User: I'm studying an antibody Fv, a VH paired with a VL, modelled against a YwqK family antitoxin from Streptomyces. How does the starting design sit on it?
Target: MDVLLPERPGQGAKGSYRSDQLDGEWTWYPESDGLLQQGAFADGAQHRTWRRWHATGNLLDEGTYAMGKKTGEWVTYGTEGKEQTRKNHR
Starting design, VH then VL: VH: QVQLVQSGAEVRKPGASVKVSCKASGDSFRSYVYSWVRQAPGQGLEWMGGILPILGVTNYAQAFQGRVTITANESTSTAYMELSSLRSEDTAIYYCARLNHAYYYLEYWGAGTLVTVSS VL: DIQMTQSPSTLSASIGDRVTITCRASEGDDDGLAWYQQKPGKAPKLLIYKADILDSGAPSRFSGSGSGTDFTLTISSLQPDDFATYYCQQSSLLISTFGGGTKLEIK

Here is the predicted structure of the unmutated complex.
């Protein structure tokens, strides 16, 4: 059963549930001073592709989690969108 | 500025449960992760788990899996931590804290709740 | 779970000394690496986040460094207010691990 939270600035979240667990990619909107983020969970931990955005709307970082631990290539960007760092996590 | 106000000290017998509350001031309660950290007398800090209320997602440290339950009530802006099957080793100060989501540090801390487990 | 090894567990030093405290993480993530100071009877206070960024409320004599799995907190010239216990922490959104702590005592 898919449950969609109300989509509103500062409150909204969007995603799916399966058997009362978060299922697949979720996007949530911070209510004031948080960061827009998008990614999946598995067993309560960040899992698979994750992205975060600066308040400017440009991407802050992107990479992969495996059960809450960063894996693979992670890239960070400045507030104006320029790549700043690139690291590989095992 | 956010304040985290925790419930008062508790005394329990071994085998019982305890539930500690953490009320957050200000707006945006549901959009932040709230973590629970304990510290036994003379010991270090021990992360127990956390909750992100807007998604209802929780995670627990392995040492507490099966004994801890973390919940939130969005209408009262309150997070809860319940620890069951208490033992004397669970005597500690229990802190709630709110996570900074950009760099994952605990930005705001409650004053702590002393839980004493004794017979 | 991430394992955090902090050393030393106790450190004796004199006012004016330069002090270093280290943490080794089983899996490195600079973005989630923080240092806290804790005084008796008080909640921990943030000093450093993202491994090397000084919190605006922390004195400039504190600095953080390191990358990968090895991280260091440095106090350039100890002051009386710095005798406390220090913790490193590595975190992601819903997973966190503290180091065992370093009690910094007056020599």
């Amino acid at each position: 059963m898919d449950v969609l939270l109300p989509e509103r600035p500062g409150q909204g979240a969007k995603g799916s549930y399966r058997s009362d667990q978060l299922d697949g990619e979720w996007t949530w909107y911070p209510e004031s001073d948080g960061l827009l983020q998008q990614g999946a969970f598995a067993d309560g931990a960040q899992h698979r592709t994750w992205r975060r955005w600066h308040a400017t709307g440009n991407l802050l970082d992107e990479g992969t989690y495996a059960m809450g631990k960063k894996t693979g290539e992670w890239v960070t960007y400045g507030t104006e969108g320029k790549e700043q760092t690139r690291k590989n996590h095992r | 500025q956010v304040q985290l106000v925790q419930s008062g000290a508790e005394v329990r017998k071994p085998g019982a449960s305890v539930k500690v509350s953490c009320k957050a001031s200000g707006d945006s309660f549901r959009s932040y992760v709230y973590s629970w950290v304990r510290q036994a007398p003379g010991q270090g800090l021990e992360w127990m788990g956390g909750i992100l209320p807007i998604l209802g997602v929780t995670n627990y440290a392995q040492a507490f899996q099966g004994r801890v339950t973390i919940t939130a009530n969005e209408s009262t802006s309150t997070a809860y931590m319940e620890l069951s099957s208490l033992r004397s080793e669970d005597t500690a100060i229990y802190y709630c804290a709110r996570l900074n989501h950009a760099y994952y540090y605990l930005e705001y801390w409650g004053a702590g709740t002393l839980v004493t487990v004794s017979s | 779970d991430i394992q955090m090894t902090q050393s030393p567990s106790t450190l004796s030093a004199s006012i004016g000394d330069r002090v270093t405290i280290t943490c080794r993480a089983s899996e490195g993530d600079d973005d989630g690496l923080a240092w806290y100071q804790q005084k008796p009877g008080k909640a921990p206070k943030l000093l450093i986040y993202k491994a090397d960024i000084l919190d605006s409320g922390a004195p400039s004599r504190f600095s953080g460094s390191g990358s990968g799995t090895d991280f260091t907190l440095t106090i350039s010239s100890l002051q009386p207010d710095d005798f406390a216990t220090y913790y490193c922490q590595q975190s992601s959104l819903l997973i966190s691990t503290f180091g065992g702590g370093t009690k910094l005592e007056i020599k």

Advisor: VH covers one side of the site. In CDR-H1, S28, R30, S31 and Y32 line up along the target's Q11 and its loop from P30 to G34. In CDR-H2, L52, I54, L55 and V57 cover a greasy patch that includes W26, W28 and F41. The CDR-H3 backbone bonds to R52. On VL, acidic E27, D29, D30 and D31 face the target's lysines K69, K70 and K87, while L93 sits among W28, F41, Q46 and W50. Numbering runs sequentially along each chain. Both the structures and the binding effects described here are computed; nothing was measured.

User: Start with VH Y32E. Y32 hydrogen-bonds to the target's D33 and the backbone of G34. What does a glutamate do there?

Advisor: Predicted binding is far stronger, so E32 joins the template. E32 leaves D33 and G34 and hydrogen-bonds to S32, through both its side chain and its backbone. Nearby, VH S31 gains a bond to the backbone of E31. Charge alone wouldn't suggest an acid beside E31 and D33; the new bonds to S32 may be what offsets that.

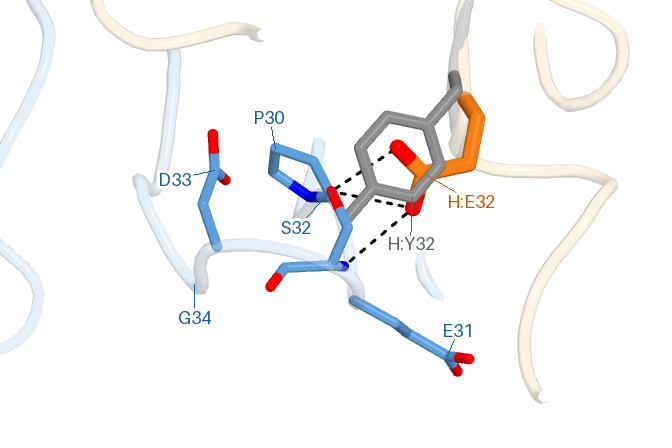
VH Y32E near target residues P30, E31, S32, D33 and G34, with the old side chain in gray, the new one in orange and the target in blue. Here and below, any dashes link polar atoms that lie close in one sampled model; the text goes by what most predictions agree on, which may be fewer bonds.

User: The next round combines three replacements: VH Y104G, VL L93V and VL L94Y. Y104 and L94 touch the target only lightly, while L93 is well buried. How does the trio do?

Advisor: It underperforms the template by a wide margin in silico, and the template stays. The model finds no dependable placement for the variant, so there are no new contacts to read. Y104G removes a whole side chain and L93V trims a greasy one, which may both cost contact, but the round can't divide the blame.

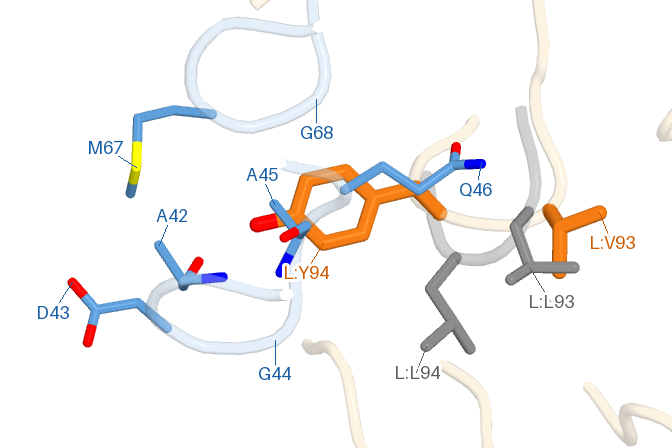
VL L93V and L94Y, laid onto the earlier design's pose, near A42, D43, G44, A45, Q46, M67 and G68 of the target.

User: Now VH H101Y, in CDR-H3. H101 lies against W28, P30 and D33, and its backbone bonds to D33 and R52. Does tyrosine suit the spot?

Advisor: The predicted effect is strongly negative, so H101 stays. Y101 still touches P30 and keeps the backbone bond to R52, but loses contact with W28 and D33. Tyrosine is also aromatic and polar, so its larger size may be the problem.

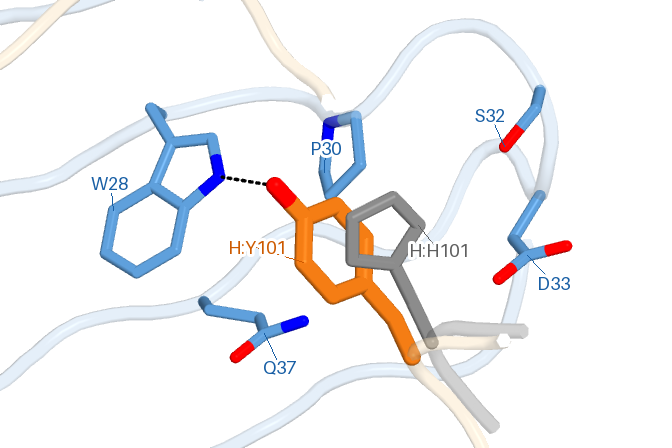
VH H101Y near target residues W28, P30, S32, D33 and Q37.

User: Back to position 32, with VH E32R. Arginine would bring a positive charge close to the target's E31 and D33. What follows?

Advisor: A large predicted loss, and E32 is kept. R32 does form a salt bridge with D33, and VH R30 now packs against E31. In exchange, the bonds to S32 go, as do R30's bond to the Q11 backbone and H101's contact with P30. The new salt bridge apparently doesn't repay those losses.

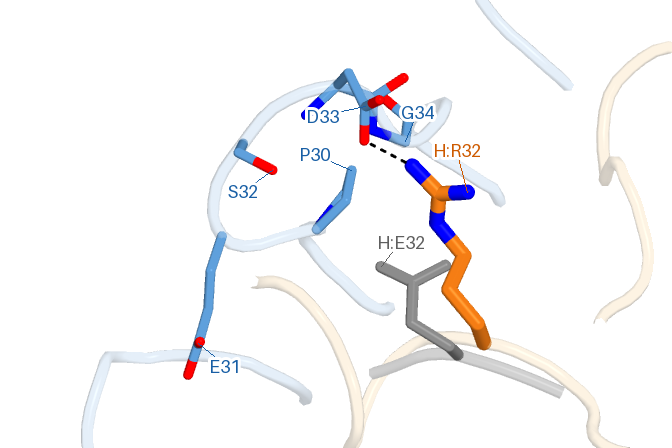
VH E32R near target residues P30, E31, S32, D33 and G34.

User: Next is a pair: VH E32Y, which restores the starting residue, and VL L93I, which swaps one greasy side chain for another of the same size. How do they fare?

Advisor: Together they are expected to hurt badly, and neither is adopted. I93 keeps every listed contact of L93, including the backbone bond to Q46. Y32 gives up S32 for the backbone of D33. Since E32Y simply undoes the first round's gain, it probably explains much of the drop; L93I is never tested alone.

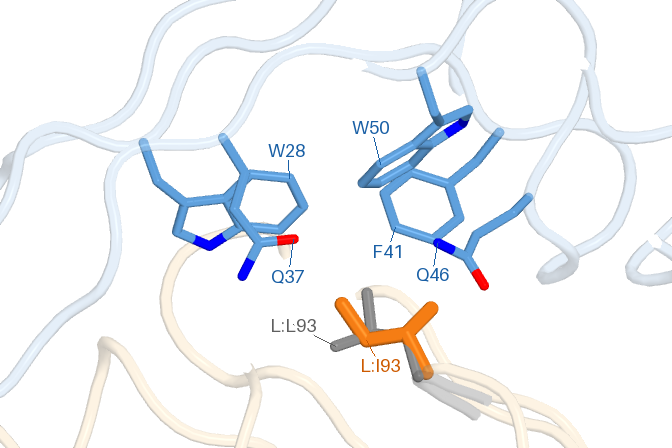
VL L93I near target residues W28, Q37, F41, Q46 and W50.

User: Three VH replacements now: S28N, L55P and V57L. S28 rests on E31, L55 on W26, W28 and F41, and V57 on F41 and G44. What is the result?

Advisor: Predicted binding is far weaker, and the template is unchanged. The model can't place this variant reliably, so the contacts don't explain the result. Proline is the sharpest change, since it stiffens the backbone and could disturb CDR-H2, but no single replacement can be singled out.

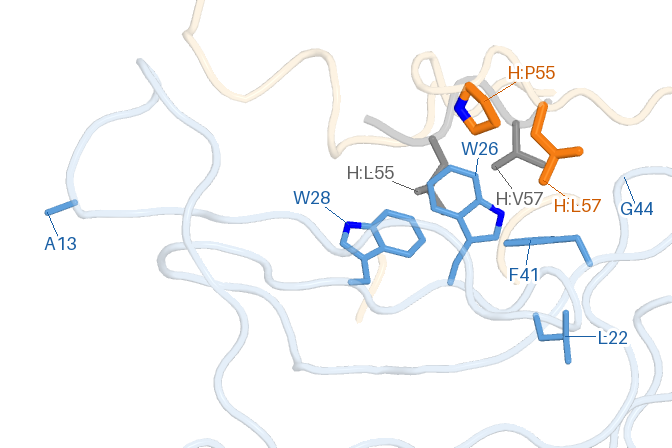
VH L55P and V57L near target residues A13, L22, W26, W28, F41 and G44.

User: What about VH I54P with VL L93F? I54 packs against G12 and A13, and phenylalanine would put an aromatic ring where L93 sits.

Advisor: The pair falls far below the template in silico, so both original residues remain. Again no trustworthy placement emerges. F93 is greasy but bulkier than leucine, so it may not fit; proline may strain the loop at 54. The round can't say which matters more.

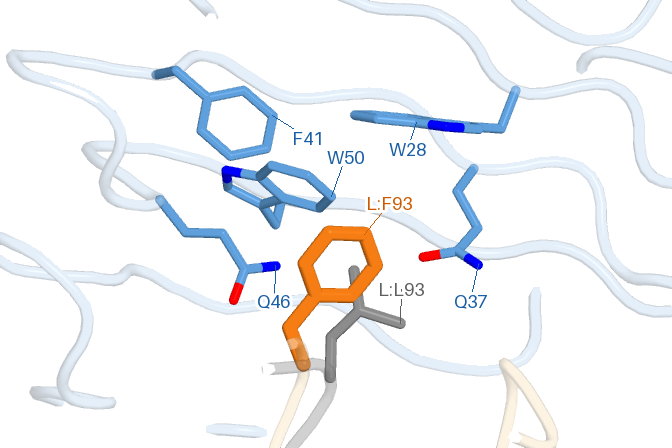
VL L93F near target residues W28, Q37, F41, Q46 and W50.

User: VL D29T is a single replacement. D29 forms a salt bridge with the target's K70. Can an uncharged threonine stand in?

Advisor: Not according to the prediction: binding comes out weaker, though not drastically, and D29 stays. T29 makes no lasting contact with the target. Threonine has no charge to offer K70, which likely accounts for the loss.

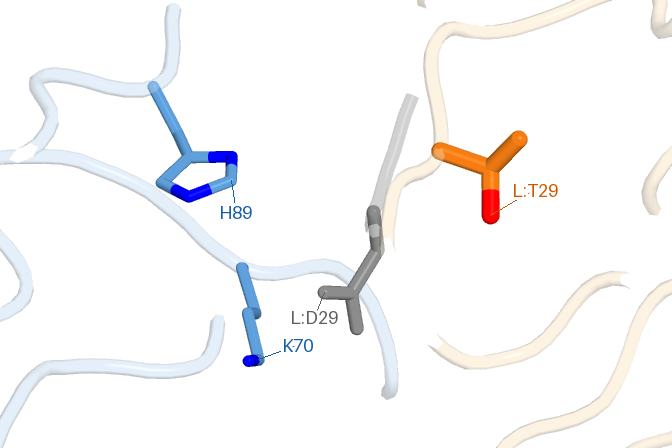
VL D29T near target residues K70 and H89.

User: VL L93T changes L93 by itself. Threonine is smaller and more polar. How does it do among W28, F41, Q46 and W50?

Advisor: A large predicted loss follows, and L93 is retained. The variant has no well-defined pose, so its contacts can't be compared. A polar side chain probably suits this largely aromatic pocket poorly, and here no other replacement shares the blame.

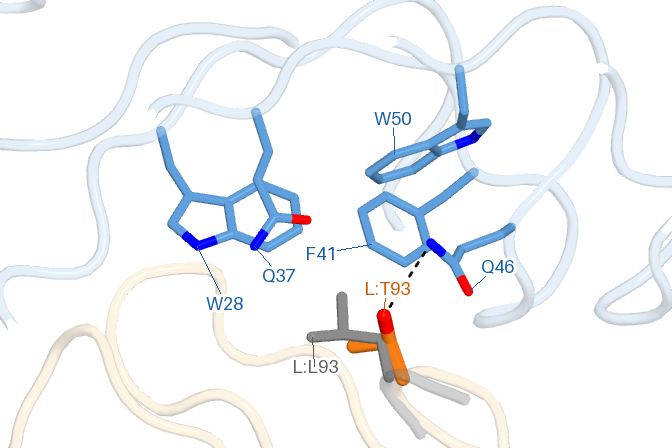
VL L93T near target residues W28, Q37, F41, Q46 and W50.

User: At the edge of CDR-H2, VH N59 packs against G44. What does N59R change?

Advisor: Practically nothing: the predicted effect is neutral, and N59 is kept. R59 trades the packing on G44 for a hydrogen bond to the backbone of D43. One modest contact seems to replace another, so this edge looks tolerant.

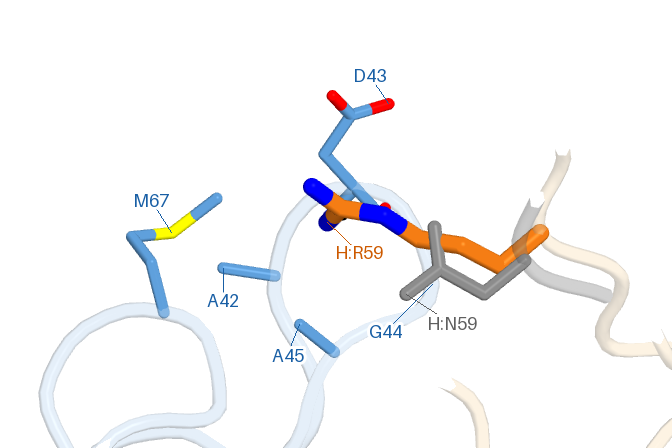
VH N59R near target residues A42, D43, G44, A45 and M67.

User: Another trio: VH L55N, VH H101F and VL D29R. These put a polar residue on the greasy patch, a plain aromatic in CDR-H3 and a positive charge by K70. What is predicted?

Advisor: Much weaker binding than the template, which stands. No clear pose is available. D29R would set like charges together at K70, and L55N would put a polar group against W26, W28 and F41, so either could plausibly hurt. Their shares, and that of H101F, remain unknown.

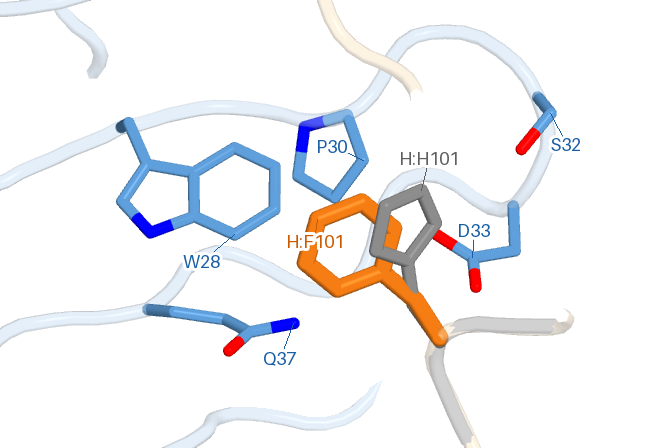
VH H101F, laid onto the earlier design's pose, near target residues W28, P30, S32, D33 and Q37.

User: Next come VH S31T, L55I and A102Y together. S31 touches P30 and E31, L55 covers the greasy patch, and A102 offers only a backbone bond to R52. How does this round turn out?

Advisor: This set outperforms the template in silico, and all three replacements are carried forward. T31 adds contact with G12 and a backbone bond to W28. I55 keeps W26, W28 and F41, reaches L22 and gains a backbone bond to Y17. Y102 keeps the bond to R52 and now packs against L35 and L60. The extra greasy contact may help, but the gain belongs to the set.

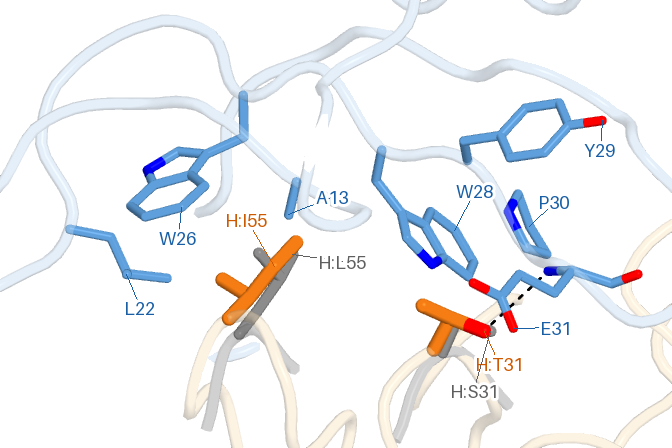
VH L55I and S31T near target residues A13, L22, W26, W28, Y29, P30 and E31.

User: From that template, VH Y105G and L106F change two CDR-H3 residues that don't steadily touch the target. Can they matter?

Advisor: They are expected to help, and both enter the template. Neither new residue touches the target either. Instead, neighbouring Y104 gains hydrogen bonds to Q37 and Q46, and the H101 backbone bonds to Q37. The effect therefore looks indirect, perhaps through a reshaped loop, and the two can't be separated.

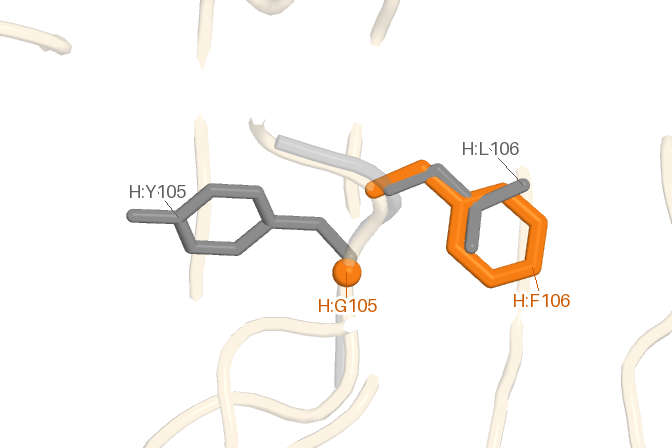
VH Y105G and L106F, with no target residue close enough to be drawn.

User: VH H101L tests that position again, with a greasy side chain that isn't aromatic. What happens?

Advisor: A predicted loss, plain but not extreme, so H101 stays. L101 keeps W28, P30 and both backbone bonds, to Q37 and R52, but drops D33. Around it, T31 loses contact with E31, V33 with W28 and I55 with A13. Leucine lacks histidine's polarity, which may matter beside acidic D33.

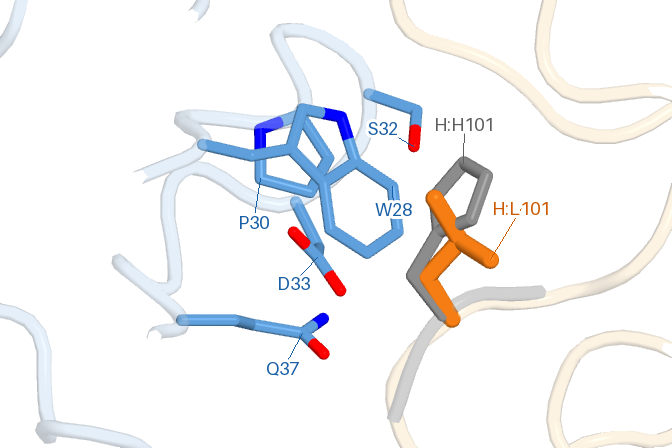
VH H101L near target residues W28, P30, S32, D33 and Q37.

User: And VH Y104N with VL I95V? Y104 now bonds to Q37 and Q46, and I95 packs against G68.

Advisor: Predicted binding is weaker, and neither replacement is accepted. N104 makes no steady contact, and V95 only grazes A45 and G68. The H101 backbone also loses Q37, and L93 loses W50, while Y102 gains a backbone bond to D33. Asparagine's shorter side chain may not reach the glutamines, but the pair isn't separated.

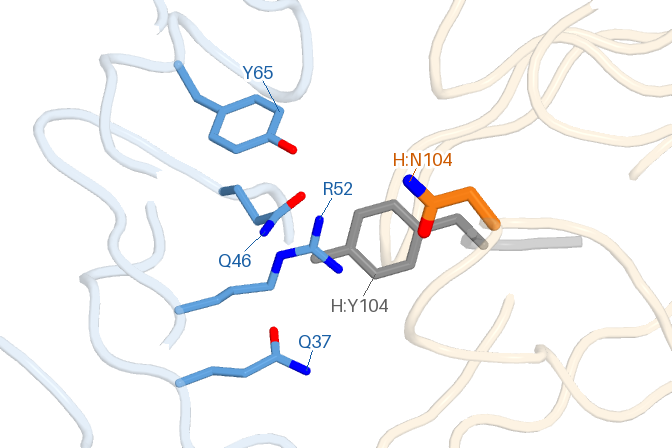
VH Y104N near target residues Q37, Q46, R52 and Y65.

User: Which design stands at the end?

Advisor: The best overall is the template with VH S31T, Y32E, L55I, A102Y, Y105G and L106F; VL is unchanged. It is predicted to bind far more strongly than the starting design.
Final design, VH then VL: VH: QVQLVQSGAEVRKPGASVKVSCKASGDSFRTEVYSWVRQAPGQGLEWMGGILPIIGVTNYAQAFQGRVTITANESTSTAYMELSSLRSEDTAIYYCARLNHYYYGFEYWGAGTLVTVSS VL: DIQMTQSPSTLSASIGDRVTITCRASEGDDDGLAWYQQKPGKAPKLLIYKADILDSGAPSRFSGSGSGTDFTLTISSLQPDDFATYYCQQSSLLISTFGGGTKLEIK

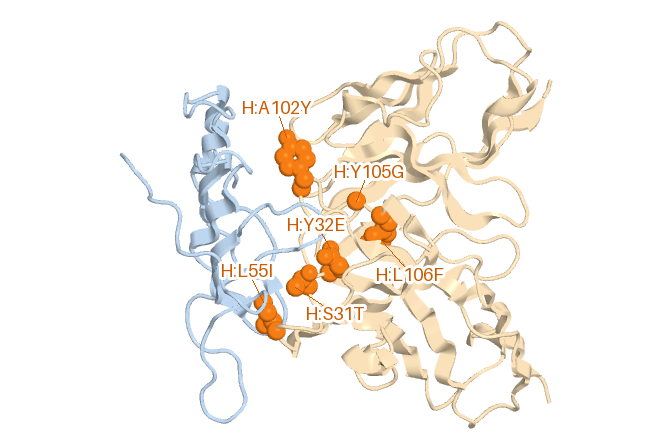
The whole final complex, with the target in pale blue, the binder in pale orange and the side chains that differ from the start as orange spheres.

User: So what does this target want from a binder?

Advisor: The predictions favor three kinds of contact.

The first is a greasy surface over W26, W28, F41 and W50. VL L93 is central: threonine alone costs a lot, and no round containing valine, isoleucine or phenylalanine there succeeds, though those came with other replacements. At VH 55, leucine and isoleucine both serve; the rounds with proline or asparagine fail, again in company.

The second is acid on VL facing the lysines. D29 pairs with K70, and losing that charge is predicted to hurt. E27, D30 and D31 make similar salt bridges but were never varied.

The third is a close polar fit around the loop from P30 to D33. Glutamate at VH 32, bonded to S32, is favored over tyrosine and arginine, so matching charges to D33 isn't enough. Histidine at VH 101 is favored over tyrosine and leucine, each tested alone.

In CDR-H3, Y102 reaches L35 and L60 and Y104 reaches Q37 and Q46. Both look useful, though neither was isolated. Residues 105 and 106 suggest that loop positions away from the target can still count, while VH 59 appears forgiving. What to avoid is polar side chains in the greasy pocket, loss of the acid facing K70, and bulk or lost polarity at H101.